# Side-chain swaps in an antibody Fv against a Chloroflexota monooxygenase

The target is antibiotic biosynthesis monooxygenase from Chloroflexota.

Target sequence (residues unprefixed): MYIVVVHSHIQPEHVERFREVTVENAEASRREAGCVRFDVIQQADDPTRFTFIEMFKSKEDGARHLETSHFTKWLEEAVPLMTEPRTRVIYQDVSLT

Starting Fv (heavy chain H:, light chain L:, each numbered sequentially): VH: EVQLVESGAEVKKPGSSVKVSCKASGGTFKYLDVSWVRQAPGQGLEWMGRIASVFGTIRYAQKFQGRVTITADESTSTAYMELSSLRSEDTAVYYCARDNVQLGYGALGYWGQGTTVTVSS VL: QSALTQPASVSGSLGQSVTISCTGTSSDIGGGNSVSWYQQHPGKAPNLMIYDDLTLPGVSNRFSGSKSGNTASLTISGLQAEDEADYYCSSRADSDTLVFGGGTKLTVL

Backbone model:
């Protein structure tokens, strides 16, 4: 299992647009054969902060996701809405449902 | 394919300035984000700074303390790095580089061919 | 101090494996920032090989990256003559700056 956690900080006036483009990418990503989970969550007390929990069957499937047209589209539409570069951190599973 | 083409080699006297250009072509990401990295003969890589036009930000390495100015002209897809008050220690190859945005910040996936700057009296 | 620490040189025999370390602090690698690895042959620009544990397209799967705490590692298995080069790590540092390691010369015996 290959787990990637992404954090993004969004310009306040662009939060709704970011939700829209990110939900579209998440839905397309879940249709990838190698994608096990693609969750998008927003910080409850700060709506400008988002976390993605991405799980792929393999590291190669995670790399394949980065080459998809829906991810490329997300980059083009979502990156300009951020205040700073997003972060990506690789996790190992300890306990999953 | 993203390509970065830098301006030609320069020979400069101590105390002068040099301005290196970096023209980007190819790719679909419309913002011009460019890092500058130098390498003195026989030495390692040194990050000098970055312009991130997508965020409207410019960052400089502390070592270059106001001697470096990085700019971009979006209309020509060209970034510039100007280093002032040149010293012999500034003799190096100067690279421009861009992030592979699919990966993220600091993944310098695309490099210019390098510009040799020689500082001698 | 934002410089990352790498060994100055590493050597290995054809067909064997080597590991190159890259040690930072809690404000760069240890803060969860991604680590990039570059290969540079003499007279050439650096070439991005690895981003954290991802091997770039077109790069042999003999190259792999890992990270734990303040230290990142590049492992090259099945050493070949063309692997002889300089290797640099880099990481995001304070205020969205970038730092490089000092570089490691790999010699293939």
């Amino acid at each position: 299992m290959y787990i990637v956690v992404v954090h993004s900080h969004i310009q306040p006036e662009h939060v709704e647009r970011f939700r829209e483009v990110t939900v579209e990418n998440a839905e397309a990503s879940r249709r990838e054969a190698g994608c096990v989970r693609f969750d998008v969550i927003q910080q409850a007390d700060d709506p400008t902060r988002f976390t993605f929990i991405e799980m792929f069957k393999s590291k190669e499937d995670g790399a394949r996701h980065l080459e998809t047209s829906h991810f490329t589209k997300w980059l083009e539409e979502a990156v300009p809405l951020m205040t700073e570069p997003r972060t990506r951190v690789i996790y190992q599973d300890v306990s999953l449902t | 394919e993203v390509q970065l083409v830098e301006s030609g080699a320069e020979v400069k006297k101590p105390g002068s300035s040099v301005k290196v250009s970096c023209k980007a072509s190819g790719g679909t990401f419309k913002y011009l984000d460019v890092s500058w990295v130098r390498q003195a003969p026989g030495q390692g890589l040194e990050w000098m700074g970055r312009i991130a036009s997508v965020f409207g930000t410019i960052r400089y390495a502390q070592k270059f303390q106001g001697r470096v100015t990085i700019t971009a002209d979006e209309s020509t897809s060209t970034a510039y790095m100007e280093l002032s008050s040149l010293r012999s220690e500034d003799t190096a190859v100067y690279y421009c580089a861009r992030d592979n945005v699919q990966l993220g910040y600091g993944a310098l996936g695309y490099w210019g061919q390098g510009t040799t700057v020689t500082v001698s009296s | 101090q934002s410089a990352l620490t790498q060994p100055a040189s590493v050597s290995g025999s054809l067909g064997q494996s080597v590991t190159i370390s890259c040690t930072g602090t809690s404000s760069d690698i240890g803060g969860g920032n991604s680590v990039s690895w570059y290969q540079q042959h003499p007279g050439k620009a650096p070439n991005l090989m690895i981003y954290d544990d991802l091997t770039l397209p077109g790069v042999s799967n003999r190259f792999s990256g890992s990270k734990s705490g303040n230290t990142a590692s590049l492992t090259i298995s099945g050493l070949q003559a063309e692997d002889e080069a300089d290797y640099y790590c880099s990481s995001r540092a304070d205020s969205d700056t970038l730092v490089f390691g000092g570089g490691t010369k790999l010699t293939v015996l």

All structures and binding outcomes here are computed predictions, not measurements.

## Round 1: L:Asp52Ala and L:Asp53Leu

We swap two CDR-L2 neighbours, L:Asp52Ala and L:Asp53Leu, and predicted binding declines. Both new residues rest against target Ile90. Position 53 keeps its backbone hydrogen bond to Lys59, but loses its packing there and its side-chain hydrogen bond to Tyr2. A new bond from the L:Ala52 backbone to Tyr2 apparently cannot compensate.

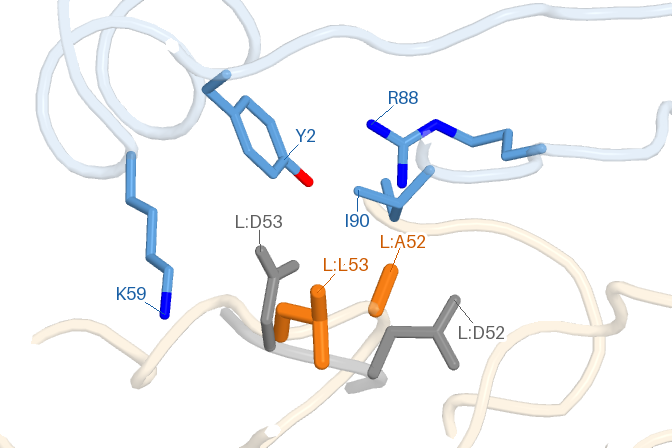
L:Asp52Ala and L:Asp53Leu, old side chains gray and new orange, with target Tyr2, Lys59, Arg88 and Ile90 in blue. Only one of the repeated predictions is pictured each time, with dashes for its possible hydrogen bonds; the discussion ignores those that don't recur across predictions.

## Round 2: L:Asp53Lys and L:Arg92Ile

Carrying L:Asp53Lys and L:Arg92Ile, the binder is expected to attach far less firmly. No reliable complex emerges, so the new contacts are unknown. Lysine replacing an aspartate beside Lys59 suggests repulsion, though L:Arg92, which skirts Glu84 through Thr87, is gone too.

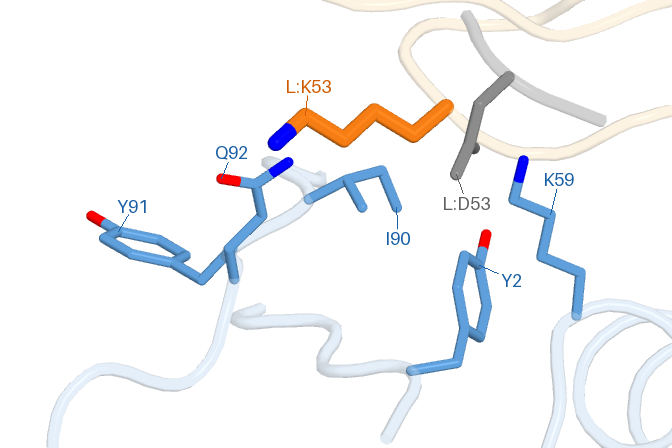
L:Asp53Lys with target Tyr2, Lys59 and Ile90.

## Round 3: H:Ala52Asp and L:Ala93Thr

With H:Ala52Asp and L:Ala93Thr in place, the binder is predicted to underperform the parent sequence, still the starting Fv. Neither alanine touches the target consistently and the variant's placement is uncertain, so contacts offer no explanation.

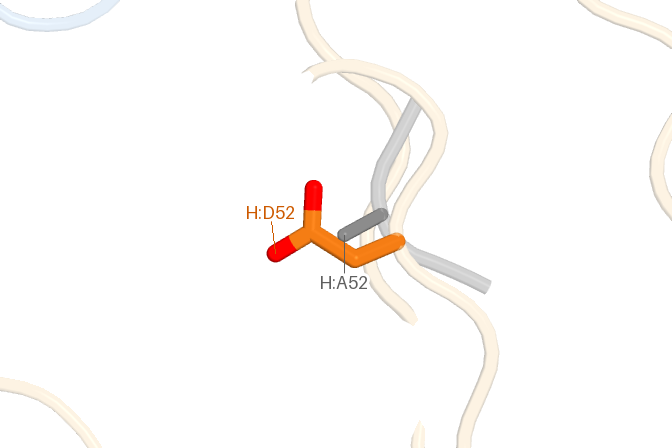
H:Ala52Asp, with no target residue near enough to draw.

## Round 4: H:Val101Trp and L:Gly32Leu

The swaps are H:Val101Trp and L:Gly32Leu, and predicted binding improves. In CDR-H3, tryptophan keeps valine's backbone hydrogen bond to Arg86 while trading Leu75 for Val79. In CDR-L1, leucine leans on Val89, which glycine only grazes, and L:Asp96 no longer sits near the like-charged Glu84. Added hydrophobic surface probably helps, from either swap or both. Both enter the parent sequence.

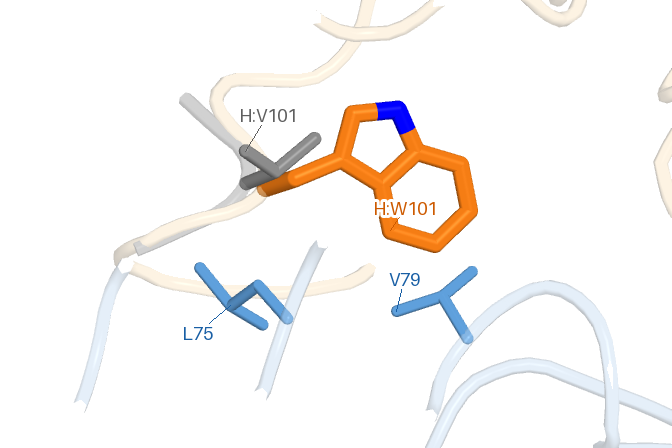
H:Val101Trp with target Leu75 and Val79.

## Round 5: H:Ala52Tyr and L:Leu32Gly

Carrying H:Ala52Tyr and the reversion L:Leu32Gly, the binder is expected to attach more firmly. The Val89 packing fades, but the CDR-H2 tyrosine reaches Pro85, as H:Trp101 now does. Aromatic rings sit well against proline, a plausible source of the gain. Hydrogen bonds also form from H:Gln102 to the Leu66 backbone and between the H:Tyr105 and Arg86 backbones. Both swaps carry forward.

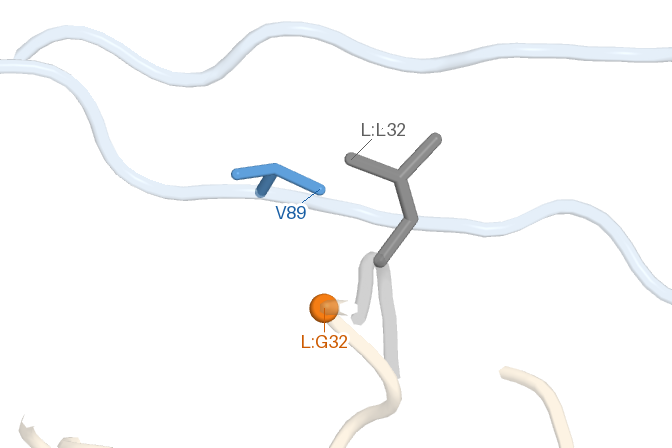
L:Leu32Gly with target Val89.

## Round 6: H:Trp101Pro and L:Ser95Asp

With H:Trp101Pro and L:Ser95Asp, the binder is predicted to trail the parent sequence. Proline retains the backbone bond to Arg86 but gives up Val79 and Pro85, the likely cost. Elsewhere, the H:Tyr105 backbone bond and a salt bridge from L:Arg92 to Glu84 disappear. Neither L:Ser95 nor its replacement engages the target steadily.

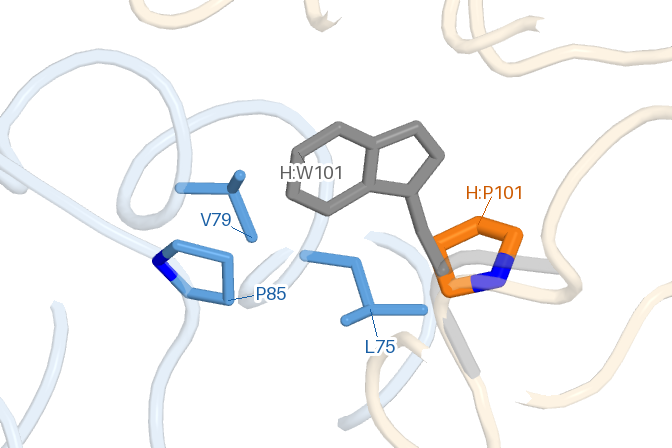
H:Trp101Pro with target Leu75, Val79 and Pro85.

## Round 7: H:Tyr105Arg and L:Asp96Arg

We introduce H:Tyr105Arg and L:Asp96Arg, and computed binding declines. H:Arg105 gains a salt bridge to Glu84 and a hydrogen bond to the Pro85 backbone, while the light-chain swap removes a negative charge near Glu84. These gains seem insufficient to repay the loss of tyrosine's packing on Pro85 and of the L:Arg92 salt bridge.

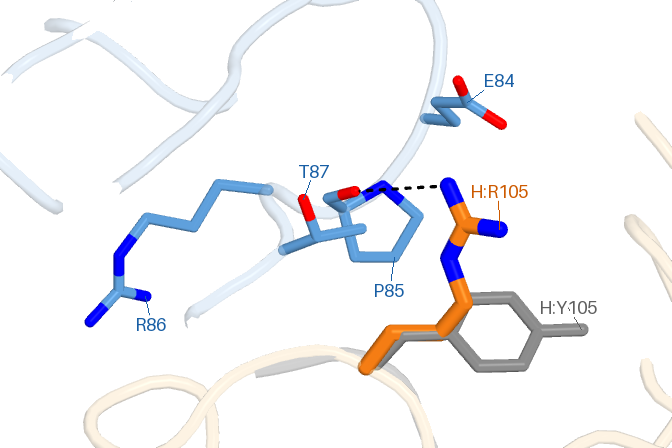
H:Tyr105Arg with target Glu84, Pro85, Arg86 and Thr87.

## Round 8: H:Leu103His and L:Tyr51Phe

Carrying H:Leu103His and the framework swap L:Tyr51Phe, the binder is expected to hold less firmly. Before and after, the heavy-chain residue only brushes Leu66, Arg86 and Arg88, and the light-chain residue Arg88. Beyond a lost H:Tyr105 backbone bond, the contacts explain little.

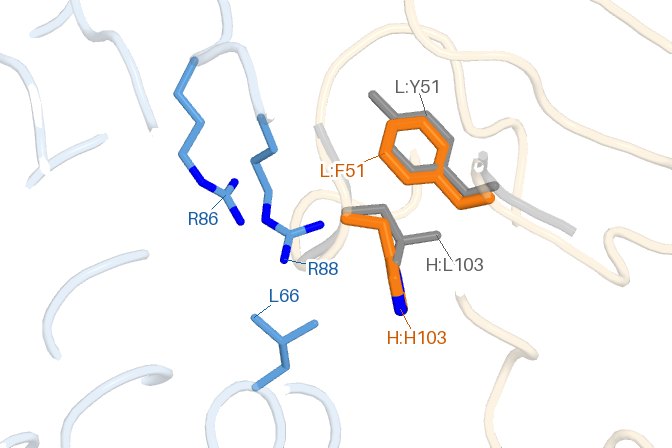
H:Leu103His and L:Tyr51Phe with target Leu66, Arg86 and Arg88.

## Round 9: H:Val54Thr and H:Leu103Asp

With H:Val54Thr and H:Leu103Asp in place, predicted binding falls far below that of the parent sequence. Threonine gives up valine's packing on Pro80, and aspartate loses leucine's glancing contacts. H:Phe55 also leaves Val79, and H:Tyr105 releases Pro85 and Arg86. Added polarity seems to loosen the wider hydrophobic patch.

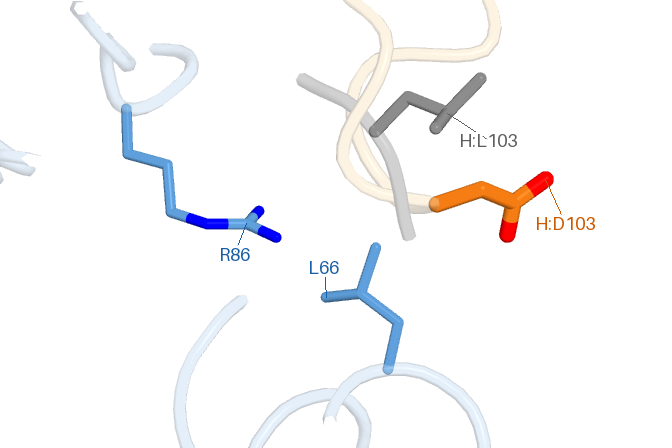
H:Leu103Asp with target Leu66 and Arg86.

## Round 10: L:Pro57Asp and L:Arg92Ser

The light chain takes L:Pro57Asp and L:Arg92Ser, and modelled binding declines. Aspartate puts negative charge beside Glu67, which proline merely skims, and serine cannot maintain the Glu84 salt bridge. Both look electrostatically unfavorable. The H:Gln102 bond to Leu66 and the H:Tyr105 bond to Arg86 go as well.

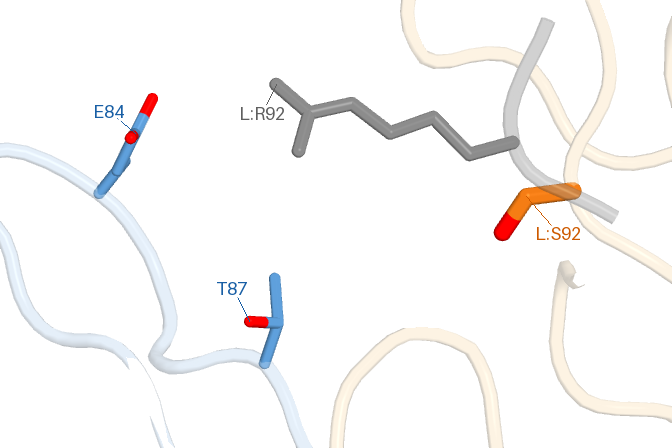
L:Arg92Ser with target Glu84 and Thr87.

## Round 11: H:Trp101Pro and L:Ala93Thr

Carrying H:Trp101Pro and L:Ala93Thr, the binder is expected to attach less firmly. L:Thr93, like the alanine, makes no lasting contact. The losses of round 6 recur, including the packing on Val79 and Pro85. Seeing this with a different partner swap points toward the proline.

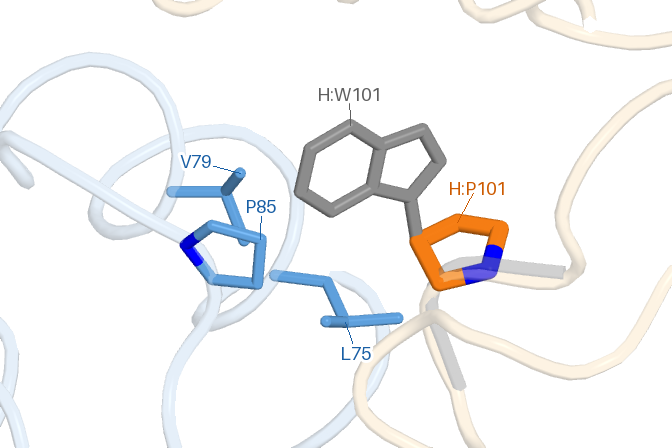
H:Trp101Pro with target Leu75, Val79 and Pro85.

## Round 12: H:Phe29Ser and H:Trp101Val

With H:Phe29Ser and H:Trp101Val, the binder is predicted to underperform the parent sequence. Serine in CDR-H1 loses phenylalanine's hold on Leu75 and Val79, and valine keeps only the backbone bond to Arg86. H:Gln102 picks up Leu75, but probably cannot replace two aromatic rings against this helix.

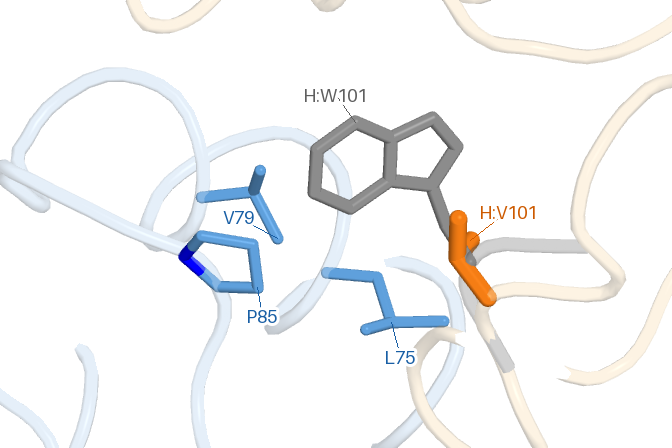
H:Trp101Val with target Leu75, Val79 and Pro85.

## Round 13: H:Ser53Thr and H:Tyr105Ala

We make H:Ser53Thr and H:Tyr105Ala, and predicted binding improves. Alanine still reaches Pro85, and H:Gln102 settles onto Leu75. Position 53 has no steady target contact either way. The position 105 backbone bond, the H:Gln102 bond to Leu66 and the L:Arg92 salt bridge all go, so none appears essential. A smaller residue may let CDR-H3 seat better, or threonine may help shape CDR-H2. Both swaps join the parent sequence.

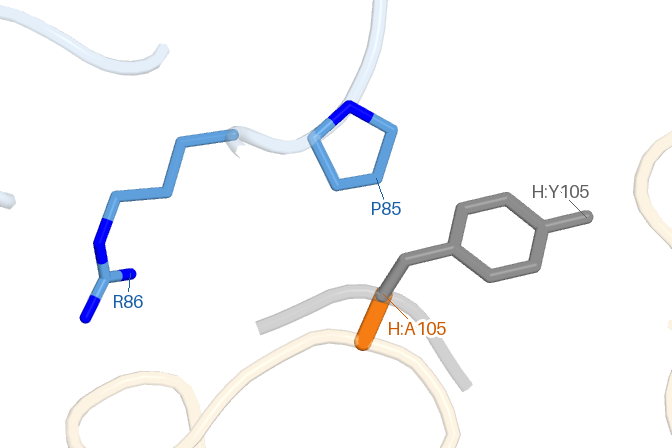
H:Tyr105Ala with target Pro85 and Arg86.

## Round 14: H:Trp101Pro and L:Asp53Gly

Carrying H:Trp101Pro and L:Asp53Gly, the binder is expected to hold far less firmly. Proline again sheds Val79 and Pro85, while glycine loses Tyr2 and scarcely reaches Lys59. Weakening both chains' footholds may explain the size of the drop, despite new light-chain contacts with Arg88 and Ile90.

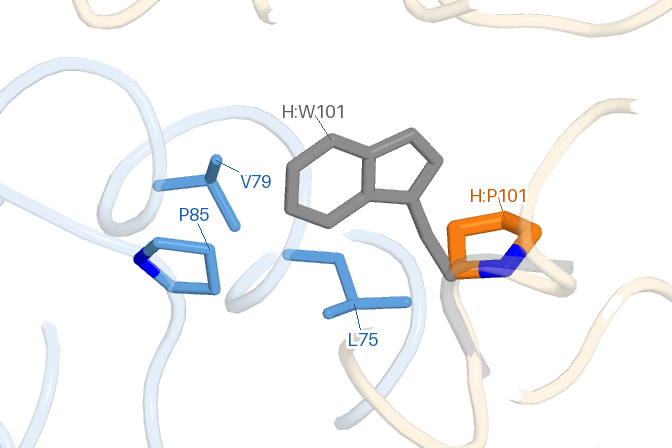
H:Trp101Pro with target Leu75, Val79 and Pro85.

## Round 15: H:Phe55Ile and L:Gly32Val

With H:Phe55Ile and L:Gly32Val in place, the binder is predicted to trail the parent sequence. Phenylalanine spans Val79 and Met82 through Pro85, whereas isoleucine keeps only Thr83. L:Val32 gains Val89, but the Fv shifts: H:Tyr31 moves from Pro80 to Gln11, and H:Val54 leaves Val79 and Pro80. The broad ring may help set the binder's orientation.

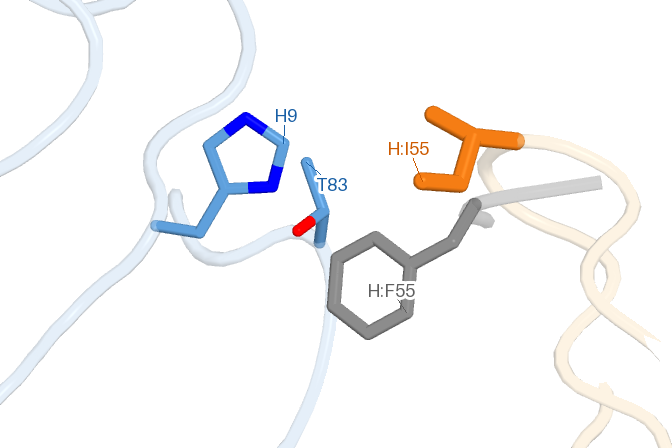
H:Phe55Ile with target His9 and Thr83, the old binder overlaid on the new pose.

## Round 16: H:Tyr31Arg and L:Tyr51Asp

The swaps are H:Tyr31Arg and L:Tyr51Asp, and computed binding declines. Arginine abandons Pro80, aspartate loses a faint contact with Arg88, and packing on Leu75 and Tyr2 slips elsewhere. Removing a ring from Pro80 is a plausible cost, though either swap could be responsible.

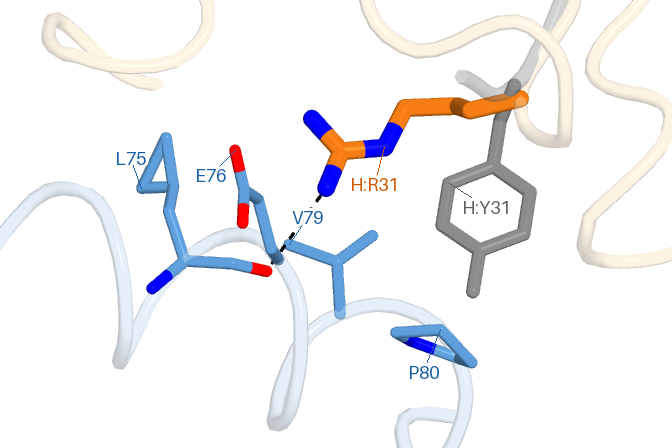
H:Tyr31Arg with target Leu75, Glu76, Val79 and Pro80.

## Round 17: H:Tyr52Leu and L:Tyr51Trp

Carrying H:Tyr52Leu and L:Tyr51Trp, the binder is expected to attach much less firmly. Leucine hardly reaches Pro85, where tyrosine packs. Tryptophan makes fuller contact with Arg88, but L:Asp53 loses its hydrogen bond and packing with Tyr2, perhaps because the larger ring displaces CDR-L2.

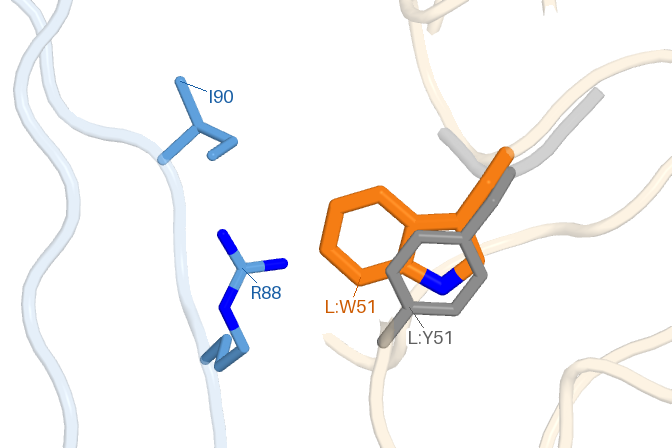
L:Tyr51Trp with target Arg88 and Ile90.

## Round 18: H:Tyr52His and H:Val54Ile

With H:Tyr52His and H:Val54Ile, predicted binding falls far short of the parent sequence's. Histidine still meets Pro85, and isoleucine keeps Pro80 but not Val79. Such modest contact changes do not explain so large a drop.

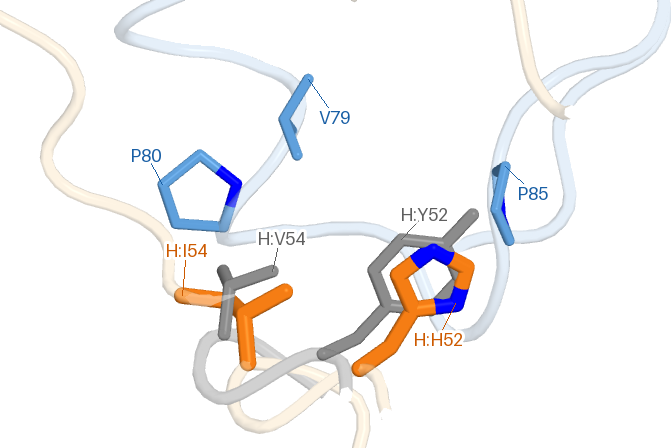
H:Tyr52His and H:Val54Ile with target Val79, Pro80 and Pro85.

## The resulting design

The best design comes from round 13 and is predicted to bind far better than the start. It carries H:Ala52Tyr, H:Ser53Thr, H:Val101Trp and H:Tyr105Ala with the original light chain, and its interface is modelled with confidence.

Final sequence: VH: EVQLVESGAEVKKPGSSVKVSCKASGGTFKYLDVSWVRQAPGQGLEWMGRIYTVFGTIRYAQKFQGRVTITADESTSTAYMELSSLRSEDTAVYYCARDNWQLGAGALGYWGQGTTVTVSS VL: QSALTQPASVSGSLGQSVTISCTGTSSDIGGGNSVSWYQQHPGKAPNLMIYDDLTLPGVSNRFSGSKSGNTASLTISGLQAEDEADYYCSSRADSDTLVFGGGTKLTVL

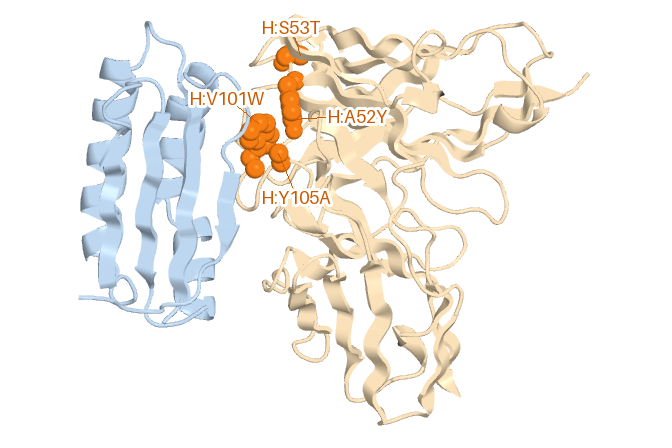
The whole final complex, target pale blue and binder pale orange, with side chains that differ from the start as orange spheres.

## What this target wants from a binder

The predictions favor aromatic packing across the target's helical Leu75, Val79 and Pro80 and the loop around Pro85. H:Phe29 and H:Tyr31 cover the helix, H:Tyr52 meets Pro85, and H:Phe55 and H:Trp101 bridge the two. Compact H:Val54 and H:Ala105 fill in beside them. H:Gln102 lies against Phe71 and Leu75 and, like H:Trp101, bonds to Arg86 through its backbone. On the light chain, the preference is for L:Asp53, hydrogen bonding to Tyr2 and Lys59, with L:Leu54 against Lys59.

Because the swaps come in pairs, single-position preferences remain inferences. The predictions argue against shrinking those aromatics, replacing L:Asp53 or L:Tyr51, making H:Val54 and H:Leu103 polar, or placing an acid beside Glu67. They favor preserving hydrophobic fit over adding a salt bridge or hydrogen bond at its expense.